User: How can an antibody grip a helical surface where greasy side chains lie among charges of both signs? The target is a Streptomyces tetratricopeptide repeat protein, possibly just one domain of it.

Target sequence: RRVLGEDHPDTLSTAFNLAIDLAELGRTEAARDLGEDTLARRRRVLGEDHPDTLKTARLLELLEATEDVPDIE

Starting Fv: VH: EVQLLESGGGLVQPGGSLRLSCAASGFTVSSDEMNWVRQAPGKGLEWVSSISPYSGSTYYADSLKGRFTISRDNSKNTLYLQMNSLRAEDTAVYYCARYTILGQMIWGQGTLVTVSS VL: QSVLTQPPSASGTPGQRVTISCTGTSSNIEKNIILSWYQQLPGTAPKLLIYGDILHASGVPNRFSGSKSGTSASLAISGLRSEDFADYYCGTRDKSLNRLVFGGGTRLEIK

In silico complex, binder last:
Amino acid sequence: RRVLGEDHPDTLSTAFNLAIDLAELGRTEAARDLGEDTLARRRRVLGEDHPDTLKTARLLELLEATEDVPDIE
Amino acid sequence: EVQLLESGGGLVQPGGSLRLSCAASGFTVSSDEMNWVRQAPGKGLEWVSSISPYSGSTYYADSLKGRFTISRDNSKNTLYLQMNSLRAEDTAVYYCARYTILGQMIWGQGTLVTVSS
Amino acid sequence: QSVLTQPPSASGTPGQRVTISCTGTSSNIEKNIILSWYQQLPGTAPKLLIYGDILHASGVPNRFSGSKSGTSASLAISGLRSEDFADYYCGTRDKSLNRLVFGGGTRLEIK
């Protein structure tokens, strides 16, 4: 609670996993917004090359690819 | 929890037909790309067919030469594969698989189709 | 066939690290952002390990890792255990043709 701040690794892991869950539920805009915020925080706290930062950036790339190409829906 | 349960496999003679079913739960079958993937005994994975989310456009591996038809019944939340003019080379375990927007593939347990005289 | 090429087999000893390669083309590996790895234990359905080149499926331990460079991708398994005996497949989605493509599979033996 008080130990876990907005930039704490556990808080960022929860946010990352929530972004995945939102995307899988079709809530793509919410997933992207949360993912972008999480990426910005992970870059600041962990650095650009940290594995968790890279995974967050990759999630956003996946979300953007589905928006830039017509869905096969 | 997402679950996929295939049924309808069995022994069939060459030239025969079977319809496979895949009962889906934990998601709406029309909301994601659905696939059939098969695996012949001792062999690798081979994509068979897909149906797109919502619009329901269908796609097939070239090797099937129009013998198979993928479809879904949204009221039963079920995916189907109609297989006609079956050949010995169609002998395989057939998997139903959900392909999510992020590229996560979720597999059923498979149903065995054996085509033999 | 649009080919993802994997070695047919690999081996390692418990506790060691092994890598399994998946080689394709610029269009199916280098420029494609959706490459996945699957584990198939004997007698079971395939299970997703890695998607999006590097992302872990739920419940997959960090000793499994994915990477990609040029037209080749790799699955690394560290801390090998006897339960890692399985077939491993890479796979990708060809958006232009709306089809899935799988590698031929790699049988991993634990000595």

Advisor: It has to cover the nonpolar patches without burying a charge that lacks a partner. All structures and binding outcomes here are computed rather than measured. Numbering is sequential along each chain, with antibody residues marked VH or VL.

At the start, VH I101 and L102 in CDR-H3 lie against a patch formed by target I20, A23, L59, L63 and T66. CDR-L2 runs along target L54, K55 and R58, with VL D53 forming a salt bridge to R58.

User: What does VL I34R do?

Advisor: It is predicted to boost binding and becomes the current lead. In CDR-L1, the isoleucine only grazes target L62. Arginine packs against L62, hydrogen-bonds to its backbone and forms a salt bridge with target D68. Its long stem and charged tip seem well matched to a leucine with an acid nearby. VH S55 also gains a hydrogen bond to target D71.

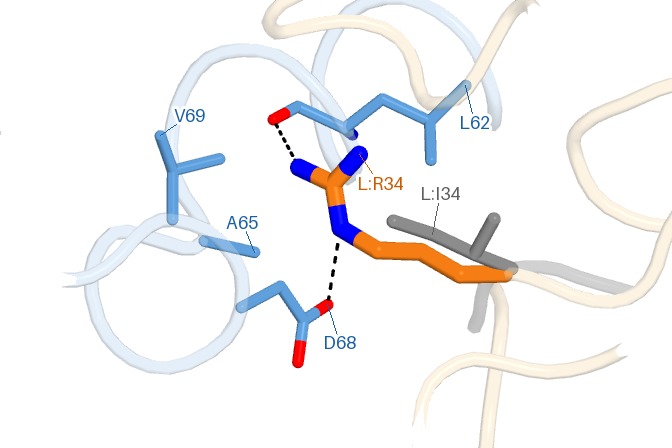
VL I34R near target L62, A65 and D68, with the old side chain gray, the new one orange and the target blue. Dashes in these pictures mark polar contacts in a single prediction; the description keeps to bonds found in a majority of the models.

User: And VL R34K/L55F?

Advisor: The pair ranks lower than the current lead. Lysine pairs with target E67 but gives up the arginine's contacts with L62 and D68. In CDR-L2, phenylalanine keeps target K55 and R58 and adds L59 and L62, while VH L102 loses target I20 and L59. The ring may crowd CDR-H3, or lysine may be a poor substitute for the branched guanidinium. This trial cannot separate the two.

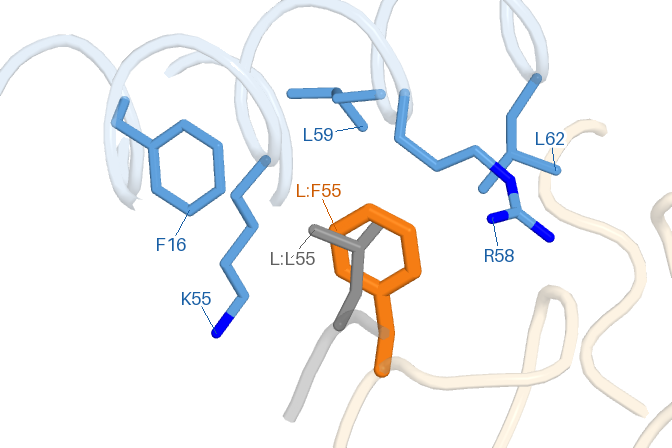
VL L55F beside target F16, K55, R58, L59 and L62.

User: How about VH L102F/VL R34G?

Advisor: Predicted binding is greatly reduced. Phenylalanine stays on the hydrophobic patch but trades target I20 for L62, and glycine has no side chain to hold L62 or D68. Losing the arginine probably matters, though the bulkier ring may share the blame.

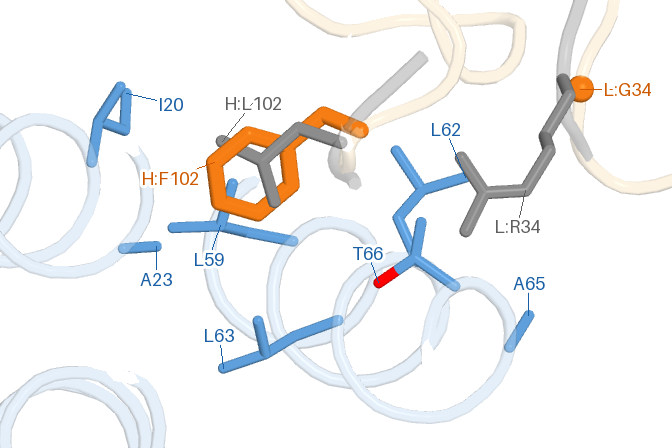
VH L102F and VL R34G with target I20, A23, L59, L62, L63, A65 and T66.

User: What comes of VH S55T/L102V?

Advisor: The modelled interaction gets weaker. In CDR-H2, threonine loses the serine's hydrogen bond to target D71. Valine touches target L62 and L63 but no longer reaches I20, A23 or L59. It is plausibly too short to span the patch, although neither edit is tested alone.

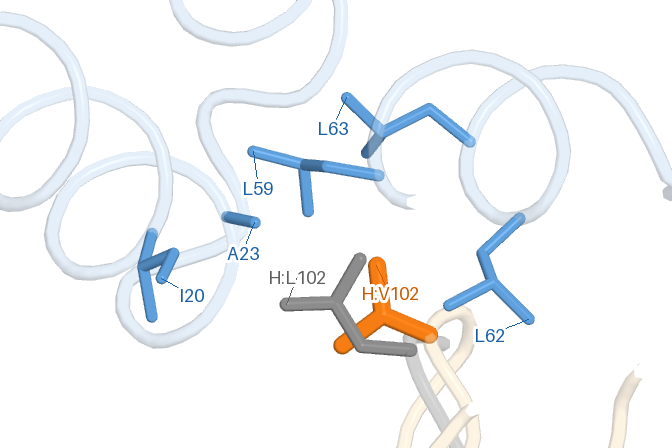
VH L102V facing target I20, A23, L59, L62 and L63.

User: What about VL G52A?

Advisor: Predicted binding is essentially unchanged, so the edit is not kept. This CDR-L2 position retains its backbone hydrogen bond to target R58, and the new methyl rests against R58 and L62. Meanwhile, CDR-H3 reshuffles its hydrogen bonds to target E24. There appears to be room for a methyl, but no net reward.

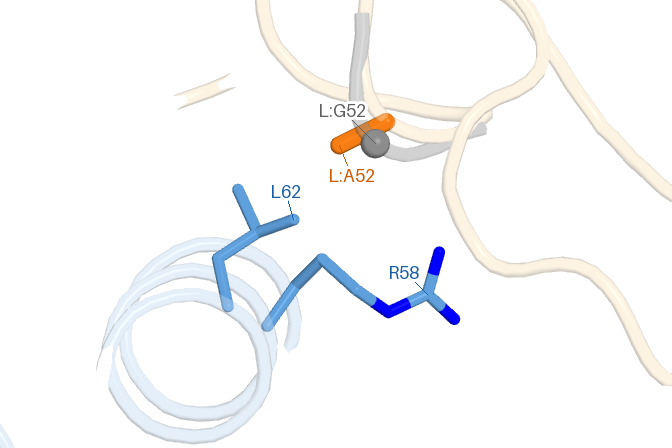
VL G52A next to target R58 and L62.

User: And VH S57H?

Advisor: It ranks about level with the current lead, which stays. Serine and histidine both hydrogen-bond to target D71 from CDR-H2, suggesting that either donor can do the job.

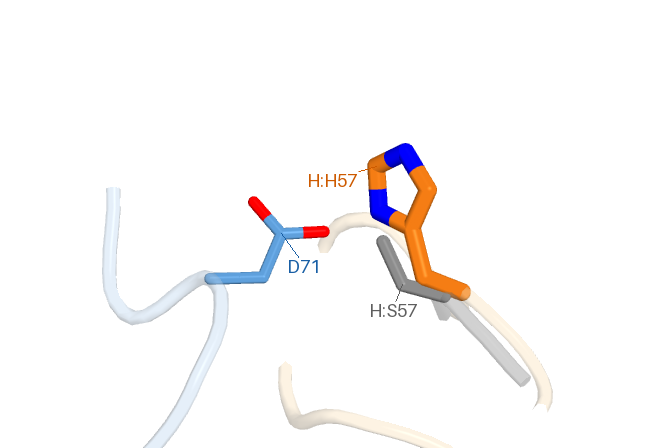
VH S57H with target D71.

User: What happens with VL N98G?

Advisor: The modelled interaction holds steady, and the edit is left behind. The CDR-L3 asparagine only brushes target P70, and glycine makes no lasting contact, so there seems to be little to lose.

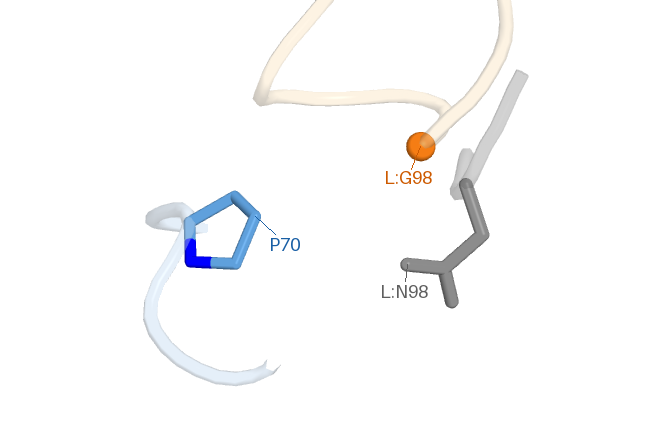
VL N98G near target P70.

User: How does VH T100S fare?

Advisor: Predicted binding is improved, making this the current lead. The CDR-H3 threonine has no steady contact, whereas serine hydrogen-bonds to target E24. VH R98 also gains a salt bridge to E24, and VH L102 packs against it, although VH S55 loses its bond to target D71.

Removing a methyl may let the loop settle around the glutamate. Threonine makes its own bond to E24 in the VL G52A trial without a net gain, so the whole arrangement probably matters more than that one bond.

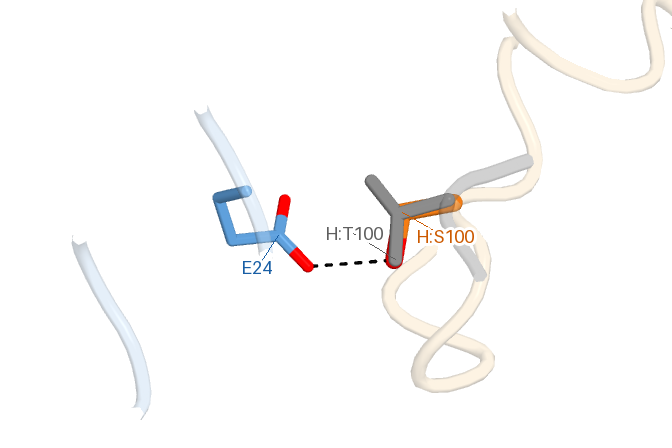
VH T100S beside target E24.

User: What about VH S52D/VL L55M?

Advisor: Together they leave predicted binding about where it is, and neither is kept. The CDR-H2 serine barely meets target D71, and aspartate, which shares that residue's charge, makes no steady contact. Methionine keeps target K55 and R58 and extends to F16 and L59, while VH Q104 loses its hydrogen bond to target E24. A flexible chain seems acceptable here, though opposing effects could be cancelling.

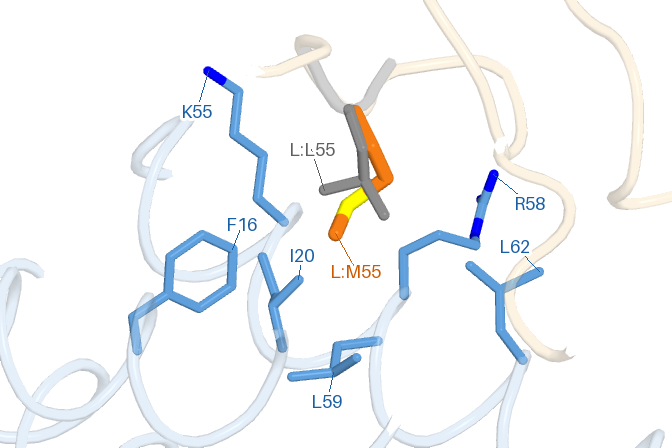
VL L55M among target F16, I20, K55, R58, L59 and L62.

User: And VL R93Y?

Advisor: The ranking hardly moves, so the current lead stands. In CDR-L3, arginine skims target V69, while tyrosine lies against P70. Aromatic rings often pair well with proline, but this contact brings no evident advantage.

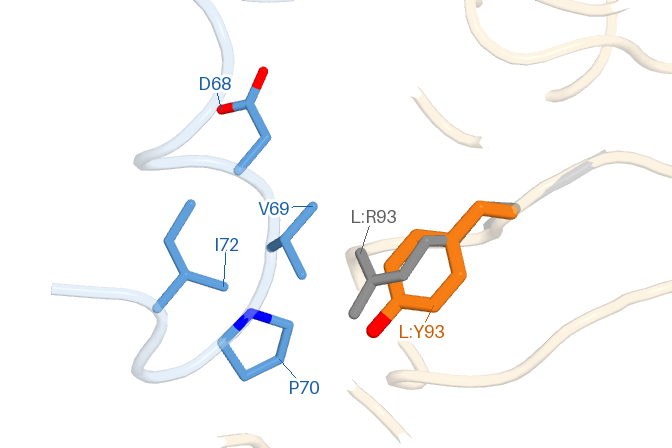
VL R93Y with target D68, V69, P70 and I72.

User: What does VL Y51R do?

Advisor: It is predicted to diminish binding sharply. This framework tyrosine packs against target L62. Arginine leaves L62 for I20 and a salt bridge with E24, and VL I54 loses target L54. Since VH R98 already pairs with E24, the extra charge probably cannot repay the loss of an aromatic cover over the leucine.

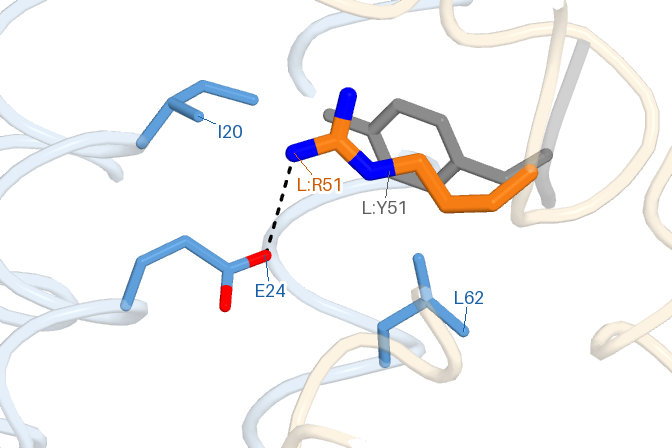
VL Y51R with target I20, E24 and L62.

User: How about VL I33P/I54T?

Advisor: That combination ranks lower. VL I33 in CDR-L1 lies against target R58, E61 and L62, whereas proline offers only a backbone hydrogen bond to R58. VL I54 in CDR-L2 covers target L54, K55 and R58, but threonine scarcely reaches R58. Both edits remove nonpolar contact, the likely cost, and their shares are unknown. Even charged target residues have carbon stems that an isoleucine can cover.

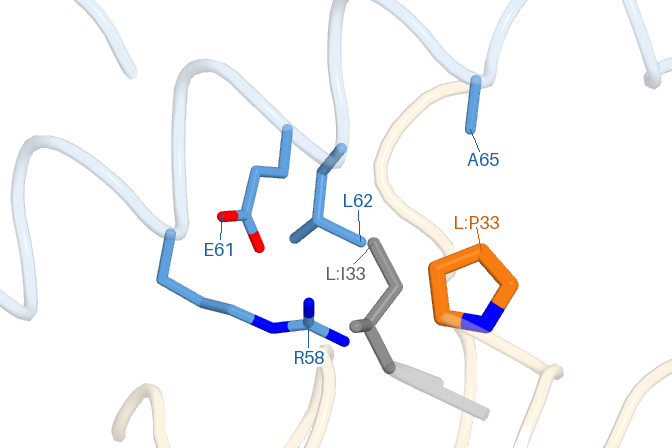
VL I33P near target R58, E61, L62 and A65.

User: And VL Y51T/L55F?

Advisor: It ranks far lower. The prediction yields no reliable arrangement of the complex, so there are no new contacts to interpret. Threonine removes the ring that covers target L62, and phenylalanine replaces the leucine against target K55 and R58. Either could contribute.

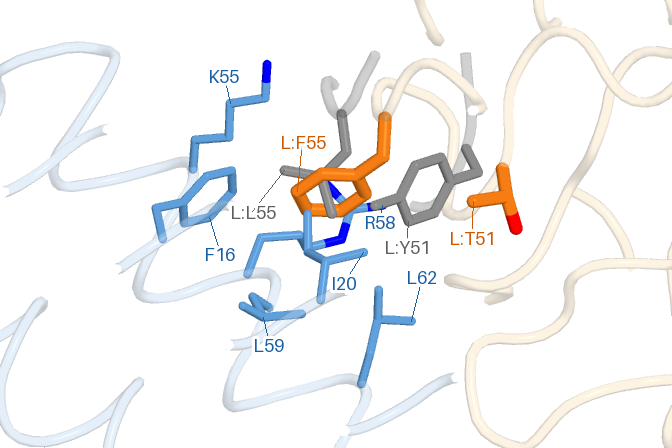
VL Y51T and L55F with target F16, I20, K55, R58, L59 and L62.

User: What comes of VH Y59L?

Advisor: Predicted binding is unchanged, and the tyrosine stays. Neither side chain makes steady contact with the target from this CDR-H2 position, which fits the flat result.

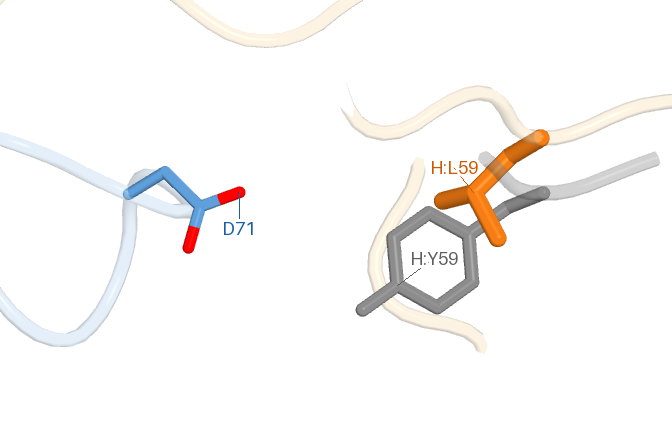
VH Y59L near target D71.

User: What about VH D32G/S55K?

Advisor: The modelled interaction gets stronger, and both edits join the current lead. VH position 32, in CDR-H1, has no steady contact before or after. VH S55 only grazes target D71 and E73, whereas lysine packs against D71. VH S52 and P53 also close in on D71, the serine adding a hydrogen bond.

Removing an acid and adding a base may suit the target's acidic tail, although the lysine forms no salt bridge. Glycine could also let its loop relax, so neither edit can take the credit alone.

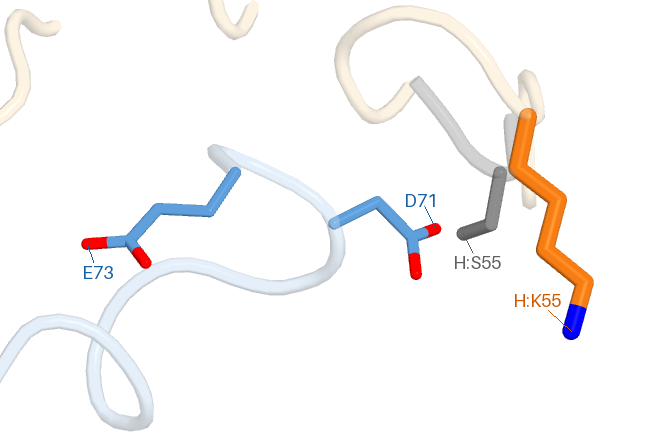
VH S55K beside target D71 and E73.

User: How does VL L55Y fare?

Advisor: Predicted binding falls steeply. Tyrosine keeps the leucine's contacts with target K55 and R58, adds L62 and hydrogen-bonds to the backbone of K55 and L59. However, VL Y51 loses target L62, and VL I54 loses target L54 and K55. The rigid ring seems to make its contacts by displacing its neighbours. That fits the earlier variants, where designs with phenylalanine rank lower and the one with flexible methionine holds level.

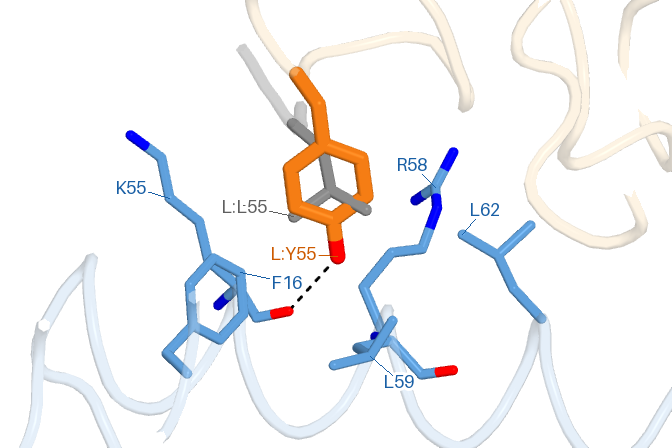
VL L55Y among target F16, K55, R58, L59 and L62.

User: And VH R98D/I101M?

Advisor: The modelled interaction weakens. Aspartate gives up the salt bridge to target E24 and brings a like charge into CDR-H3. Methionine keeps target A23 and T66 but loses I72, and VH S52 lets go of target P70 and D71. The charge reversal is a plausible cause, but it is not isolated.

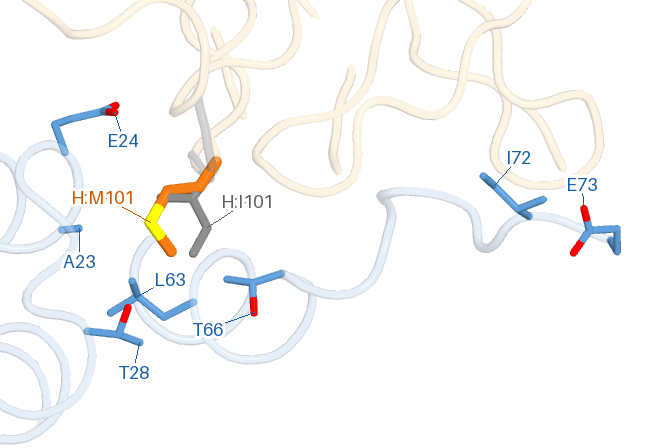
VH I101M with target residues including A23, T66 and I72.

User: Which design is best overall?

Advisor: The one carrying VL I34R and VH D32G/S55K/T100S. It ranks far higher than the start and its interface is confidently predicted, though whether it really binds is unknown.

Final Fv: VH: EVQLLESGGGLVQPGGSLRLSCAASGFTVSSGEMNWVRQAPGKGLEWVSSISPYKGSTYYADSLKGRFTISRDNSKNTLYLQMNSLRAEDTAVYYCARYSILGQMIWGQGTLVTVSS VL: QSVLTQPPSASGTPGQRVTISCTGTSSNIEKNIRLSWYQQLPGTAPKLLIYGDILHASGVPNRFSGSKSGTSASLAISGLRSEDFADYYCGTRDKSLNRLVFGGGTRLEIK

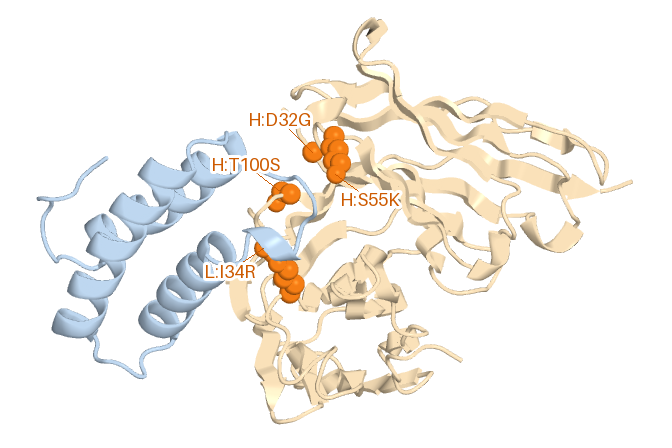
The final complex, with the target pale blue, the binder pale orange and side chains that differ from the start as orange spheres.

User: So what does this target want from a binder?

Advisor: The predictions favor a closely fitted nonpolar core with complementary charges around it. VH I101 and L102 supply medium-sized aliphatic chains for the patch around target I20, A23, L59 and L63. VL Y51 covers target L62 with a ring, while VL I33, I54 and L55 lie along the helix bearing target K55 and R58.

Around that core, they favor arginine at VL 34 for target D68 and the L62 backbone, and serine at VH 100 with arginine at VH 98 for target E24. Target D71 is met by hydrogen-bond donors in CDR-H2, with VH G32 and K55 favored as a pair. VL D53 pairs with target R58 at both start and finish, but is never varied.

The clearest things to avoid are replacing VL Y51 and putting an aromatic ring at VL 55. Paired edits also caution against replacing VL R34, resizing VH L102, trimming VL I33 and I54, or making VH 98 acidic. A new salt bridge or hydrogen bond appears to be a poor trade when it costs the packing already in place.